Researcher: The target is an ABM domain-containing protein from Actinomycetes, and the site spans helices, strands and nearby loops. The binder is a nanobody, numbered sequentially rather than by an antibody scheme.

Target: MHMIMNRIDVPAEDAKAFEATFMESMRATLDGVPGLRRSSLLRPTEEGQPYVSTMEFDSRAGFVAWLRSDSFKAAHSDREAPGMNTSSAIEQYEEIGTITG

Starting nanobody: EVQLVESGGGLVQPGGSLRLSCAASGFTFSKFVMSWVRQAPGKGLEWVAVISADGSSTDYVDSVKGRFTISRDNAKKSLYLQMNSLRAEDTAVYYCARPKYSGYIFPGDFSLVRGQGTLVTVSS

The predicted pose of the binder on its target:
Amino acid sequence: MHMIMNRIDVPAEDAKAFEATFMESMRATLDGVPGLRRSSLLRPTEEGQPYVSTMEFDSRAGFVAWLRSDSFKAAHSDREAPGMNTSSAIEQYEEIGTITG
Amino acid sequence: EVQLVESGGGLVQPGGSLRLSCAASGFTFSKFVMSWVRQAPGKGLEWVAVISADGSSTDYVDSVKGRFTISRDNAKKSLYLQMNSLRAEDTAVYYCARPKYSGYIFPGDFSLVRGQGTLVTVSS
């Protein structure tokens, strides 16, 4: 299982608008993505922590295919403008073990 | 240039109705989840409603459920908010809003691109 984590800085005044907007964006763009098992949006419980969105792919190949997909490219077609935030990185992980609780 | 132009605001009595419109230009409207947000006098920004890019899914803040209906017409690049059973607490400037990116799920920030707003005043 290949895990993607996206850490998102959200101003406090925008938190409710962000949650509603991002959840609808996830539903609209991630439904039916091949190899995507689950995606989640996590709200921070402590001040100063970012939101985290997660994507669980069957494999790294599924994630790479998604990056080349029309769904992903559509999300970037209006963003060839220079204003894109480049201070964040996509964090990728391989699951090496699981303990159910 | 991205533009969102809201209209349809005005003065209305409690229990009345208004329909807000938003004309979008300068981007591919049909690719974006769209929202209405509002700001009451002296208060912060409040999310009101959201609609998926194809219009198939909607959600609302609890205080407006059953009274407000968000809709869109992708051919006309327009977003709408039908507001019924208006209350004094609905008084606010209403903004048509788009996330900075379509399908935004990557790291970075979040912000809304919004228009100048349209004032709704609910008063006797």

Modeller: Every structure and binding outcome here comes from computation rather than measurement.

Researcher: The first trial makes binder substitutions S102A and F106L in CDR3. S102 hydrogen-bonds to target A75's backbone, and F106 rests against target W66, F72 and I90. What happens?

Modeller: The pair is predicted to be neutral, so the start remains the baseline. A102 grazes target S25 and A75, while L106 meets F72 and H76. Leucine may preserve enough hydrophobic contact.

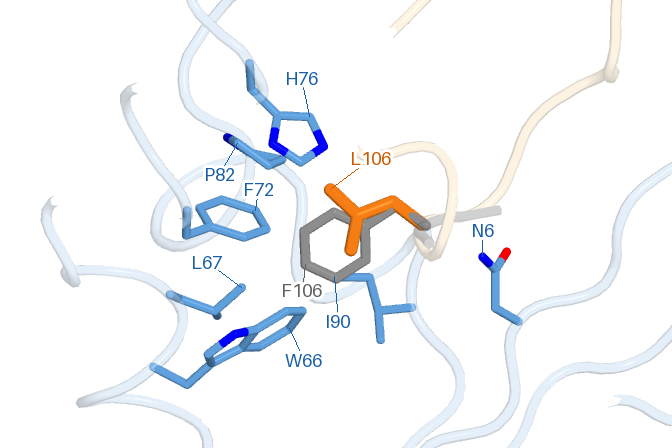
F106L, with the old side chain gray and the new orange, near target W66, F72 and H76 in blue. Dashes in these pictures mark polar contacts in a single prediction; the text goes by what most predictions agree on, which may be fewer bonds.

Researcher: What about F27L, V33W and F110S? F27 has no stable contact, V33 touches target E24 and S25, and F110 lies against target V10, A17, F18 and T21, with a backbone bond to D9.

Modeller: A large predicted loss, with no reliable pose. Serine may empty a hydrophobic patch, or tryptophan may crowd the helix.

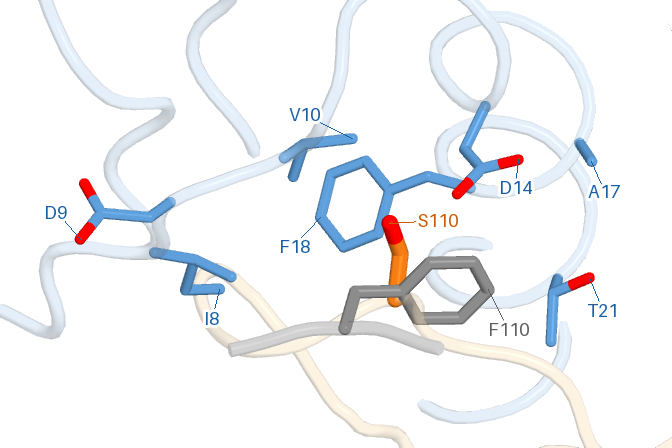
F110S beside target V10, A17 and F18.

Researcher: And F27M, V50I and Y104D? F27 lacks a steady partner, V50 contacts target A20 and E24, and Y104 contacts target F22.

Modeller: Predicted affinity falls sharply, and placement becomes uncertain. A charge beside target F22 could be costly, though no substitution is isolated.

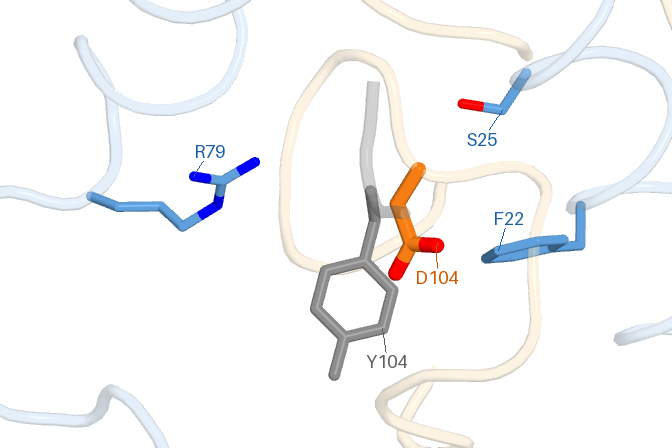
Y104D near target F22, S25 and R79.

Researcher: What does A53S do in CDR2, where alanine makes no lasting contact?

Modeller: It comes out ahead in the prediction and becomes the baseline. S53 hydrogen-bonds to target E24 through backbone and side chain, so the added hydroxyl probably helps. The pose shifts: binder D59 gains a salt bridge to target K16, while binder W47 leaves target A17 and A20.

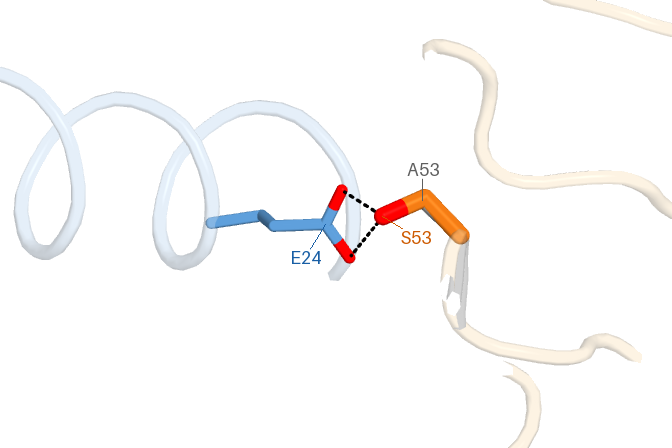
A53S beside target E24.

Researcher: How about S52D, F106E and L112G? S52 grazes target E24, F106 sits among target I4, W66, F72, H76 and I90, and L112 covers target D14 and A17.

Modeller: They are predicted to destabilize the complex greatly, leaving no dependable pose. Possible causes include repulsion from target E24, a buried glutamate and lost leucine packing.

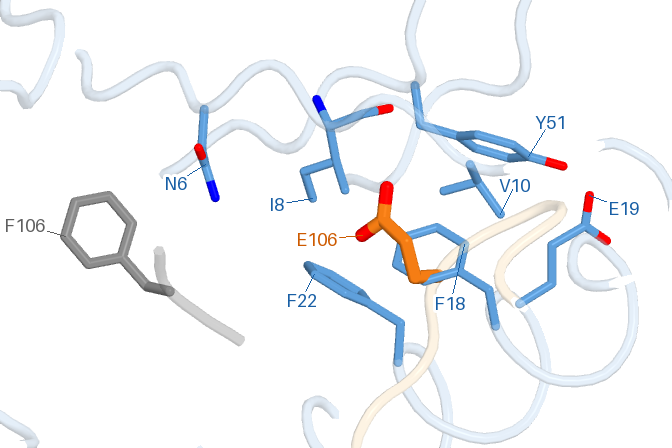
F106E with target I8, F18 and F22.

Researcher: And V33W, Y104M and F110I? V33 now touches target A20 and T21. Y104 meets target F18, F22, S25 and R79, and F110 meets target D14, A17 and F18.

Modeller: This trial lands far behind in the prediction, without a clear binding mode. All three remain hydrophobic, suggesting that shape matters too.

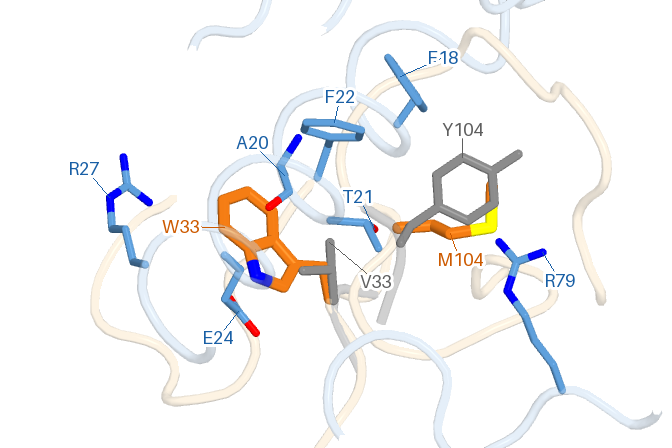
Y104M and V33W near target A20, T21 and F22.

Researcher: What of S52I and F110K, replacing light contact with target E24 and a ring against target D14, A17 and F18?

Modeller: The predicted loss is large, and the pose unresolved. Lysine may substitute poorly for the flat ring, although S52I could contribute.

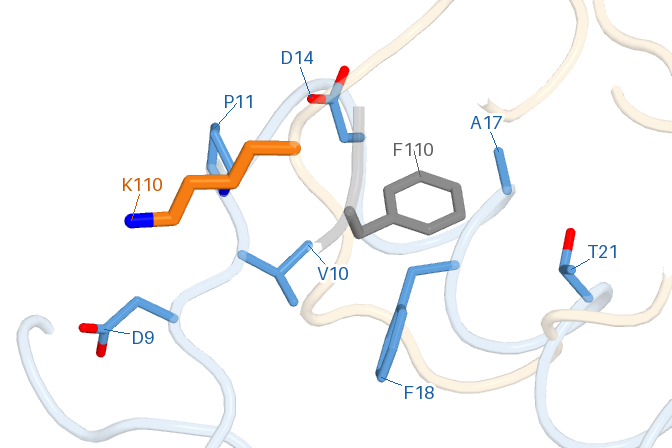
F110K near target D14, A17 and F18.

Researcher: And V50I with Y101L? V50 skims target K16, A17 and A20, while Y101 leans on target D78 and R79.

Modeller: They are predicted to be strongly deleterious. Without a trustworthy pose, contacts cannot explain why.

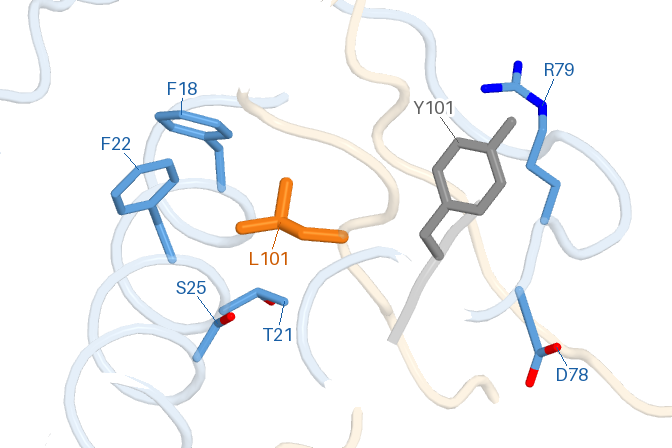
Y101L near target D78 and R79.

Researcher: What about I105Y alone? I105 nestles against target S25, M26, L30, W66 and A75.

Modeller: Predicted affinity is about unchanged, and the baseline stays. Tyrosine keeps those neighbours, adds target F22 and H76, and hydrogen-bonds to N6, S25, M26 and T29. The cost of burying its hydroxyl may offset these additions.

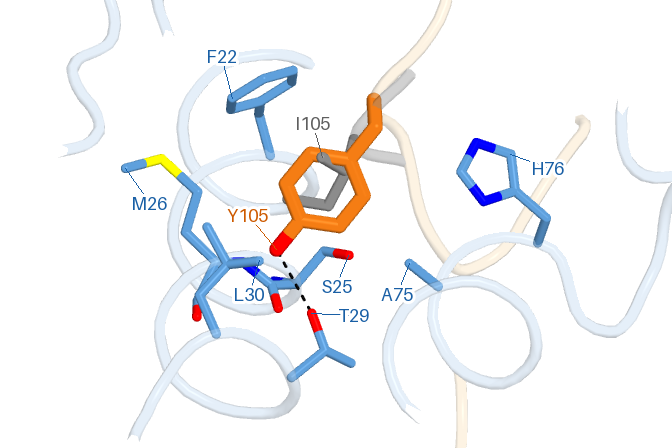
I105Y among target S25, M26 and T29.

Researcher: And L112G alone, where leucine covers target D14 and A17?

Modeller: Predicted affinity drops steeply, with no settled pose. Glycine removes that packing and may also loosen CDR3.

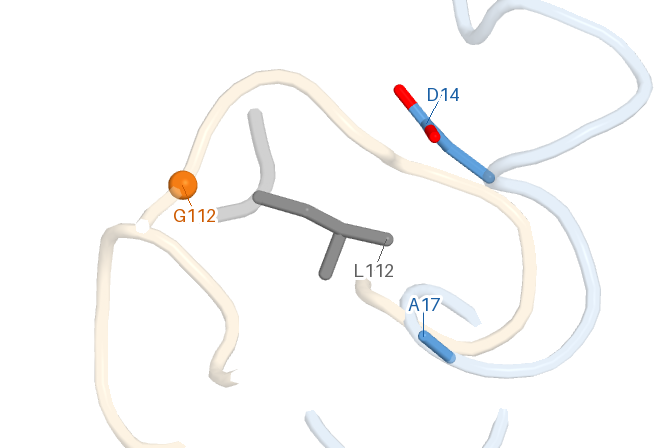
L112G beside target D14 and A17.

Researcher: How do P99S and F110N fare? P99 touches target T21, and F110 touches target D14, A17 and F18.

Modeller: They come out far behind in the prediction and cannot be placed reliably. Losing either proline's rigidity or phenylalanine's nonpolar surface could be responsible.

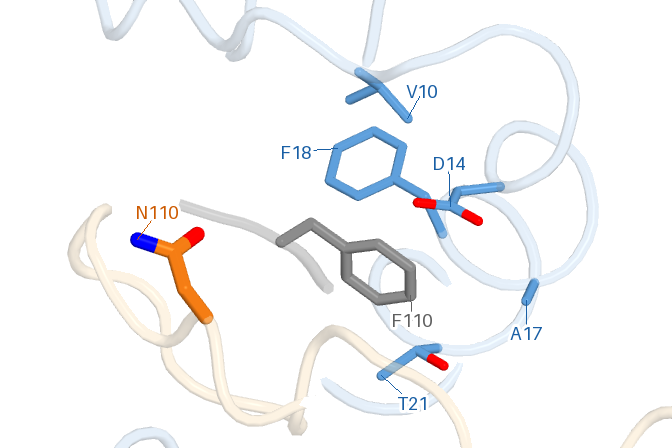
F110N near target A17, F18 and T21.

Researcher: What about F32R, V33Y and Y104L? F32 brushes target D78, V33 meets target A20 and T21, and Y104 meets target F18, F22, S25 and R79.

Modeller: The set is predicted to be neutral and is not kept. In a shifted pose, R32 and Y33 make only glancing contact, while L104 reaches target F22, M26, L30 and A75. That packing may be balanced by the lost bonds to target E24 and K16.

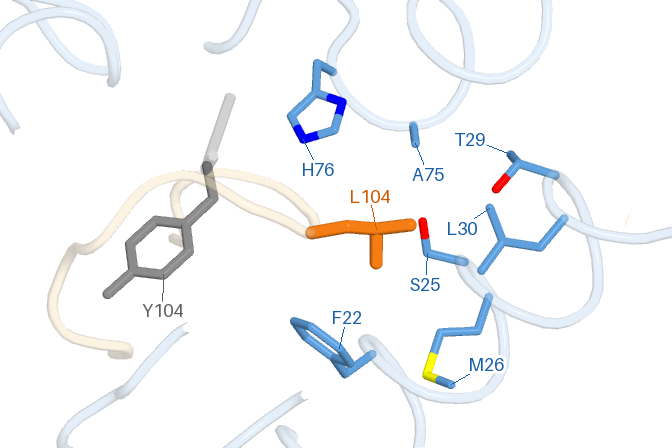
Y104L among target F22, M26 and L30.

Researcher: And Y104I, F106L and D109R? Y104 has those same partners, F106 contacts target I4, W66, F72, H76 and I90, and D109 has no regular partner.

Modeller: A predicted gain, and all three join the baseline. The pose shifts, setting I104 against target F22, S25, M26, T29, L30 and W66. L106 moves to target I8 and F22, its backbone bonding to N6, and R109 forms a salt bridge with target D9. Aliphatic fit and charge pairing plausibly help, but their shares cannot be separated.

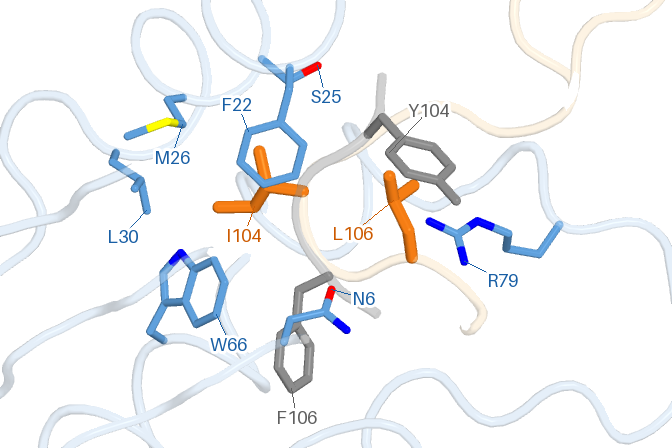
Y104I and F106L with target N6, F22, M26 and W66.

Researcher: What does G103A do? G103 shares a backbone hydrogen bond with target A75.

Modeller: It is predicted to destabilize the complex. A103 touches target H76 instead, and binder S102 and I105 lose backbone bonds to target R79, with I105 also losing its bond to H76. The loop probably needs glycine's conformational freedom.

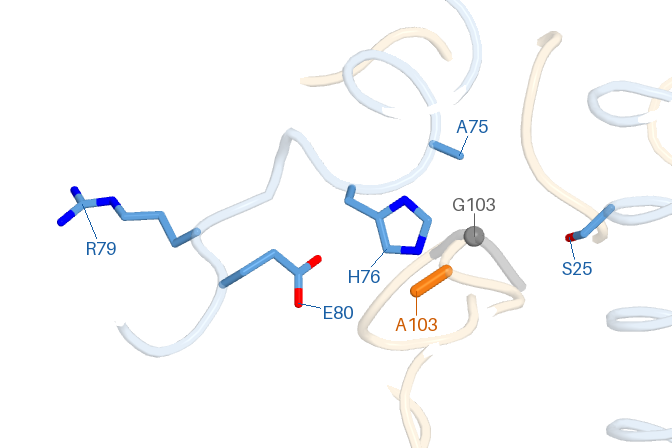
G103A near target A75, H76 and R79.

Researcher: And S53R with I104G? S53 bonds to target E24, and I104 occupies the patch around target M26, L30 and W66.

Modeller: Predicted affinity falls. The pose moves, R53 forms a salt bridge with target E24, and G104 makes only backbone bonds, to target S25 and A75. Lost hydrophobic packing likely outweighs the new charge pair.

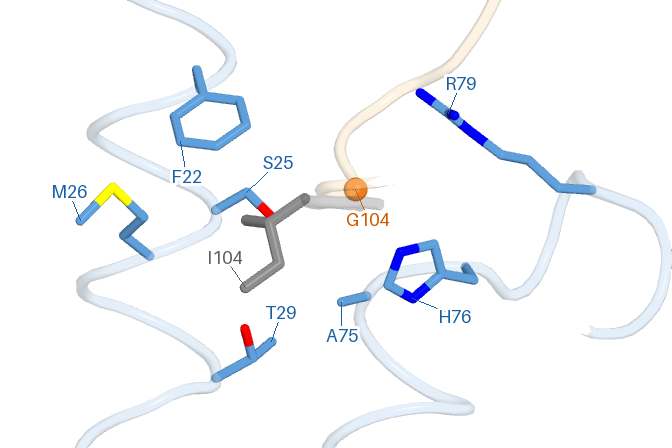
I104G near target F22, S25 and M26.

Researcher: How about S52V and L112I? S52 brushes target E24, and L112 covers target D14 and A17.

Modeller: The pair comes out behind in the prediction. V52 still skims target E24, but I112 loses A17 and only grazes D14. Branching nearer the backbone may fit less well, though S52V could share the blame.

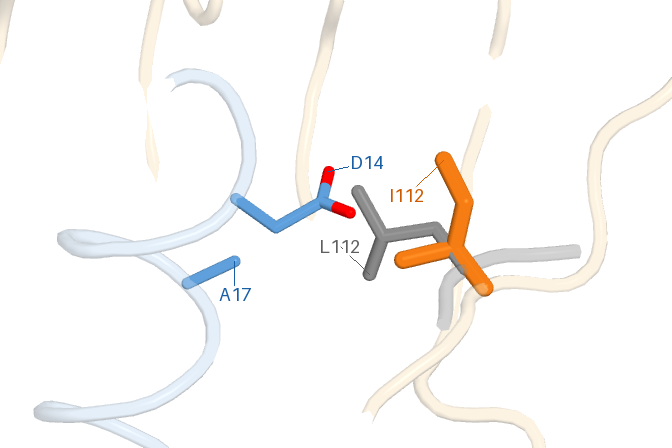
L112I beside target D14 and A17.

Researcher: And S102K with I105L? S102 hydrogen-bonds to target A75, D78 and R79. I105 contacts target W66, F72 and I90, with backbone bonds to H76 and R79.

Modeller: Predicted affinity rises, and both are kept. K102 makes only light contacts, while L105 adds target F63 but loses the bond to R79. Binder I104 reaches target M55, and binder D59 regains target K16. Better packing may outweigh the lost hydrogen bonds, though neither substitution is isolated.

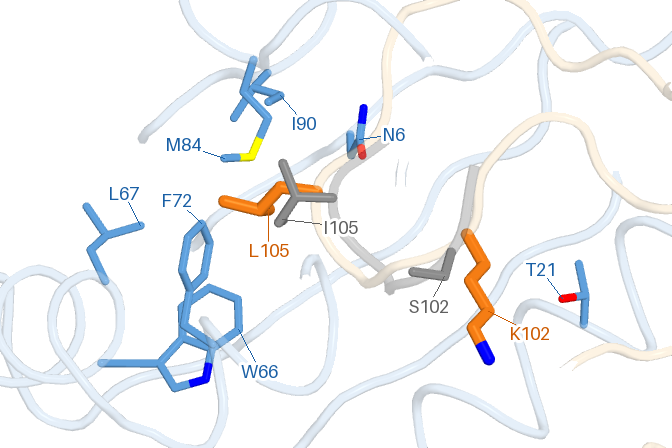
I105L and S102K with target T21, W66, F72 and I90.

Researcher: Which design is best overall?

Modeller: The one carrying A53S, S102K, Y104I, I105L, F106L and D109R, which is far ahead of the start in the prediction and has a confidently modelled interface.

Final nanobody: EVQLVESGGGLVQPGGSLRLSCAASGFTFSKFVMSWVRQAPGKGLEWVAVISSDGSSTDYVDSVKGRFTISRDNAKKSLYLQMNSLRAEDTAVYYCARPKYKGILLPGRFSLVRGQGTLVTVSS

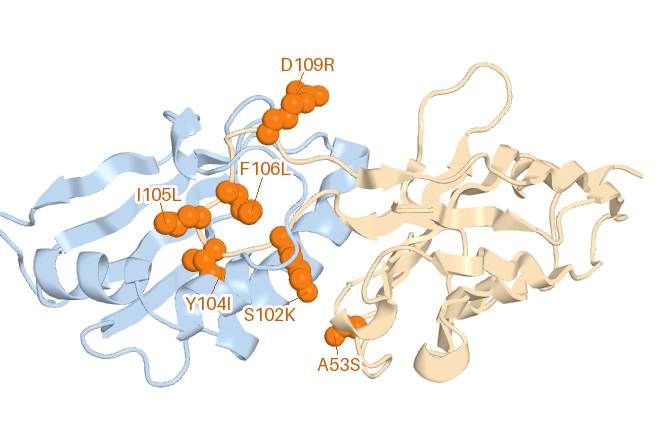
The final complex, with the target pale blue, the binder pale orange and changed side chains as orange spheres.

Researcher: What does this target want from a binder?

Modeller: The predictions favor a hydrophobic CDR3 tip, with I104 against target M26, L30 and M55, L105 against F63, W66, F72 and I90, and L106 against I8 and F22. They also favor glycine at binder position 103, phenylalanine at 110 over target A17 and F18, and leucine at 112 beside D14. Polar partners surround this core, with binder S53, D59, R109 and R114 pairing with target E24, K16, D9 and D14 respectively.

They disfavor alanine at binder position 103 and glycine at 112. On evidence from combined substitutions only, they also argue against replacing binder F110 or S52, introducing V33W or V50I, placing acids at 104 or 106, or stripping the side chain from 104. Extra contacts alone do not guarantee a predicted gain.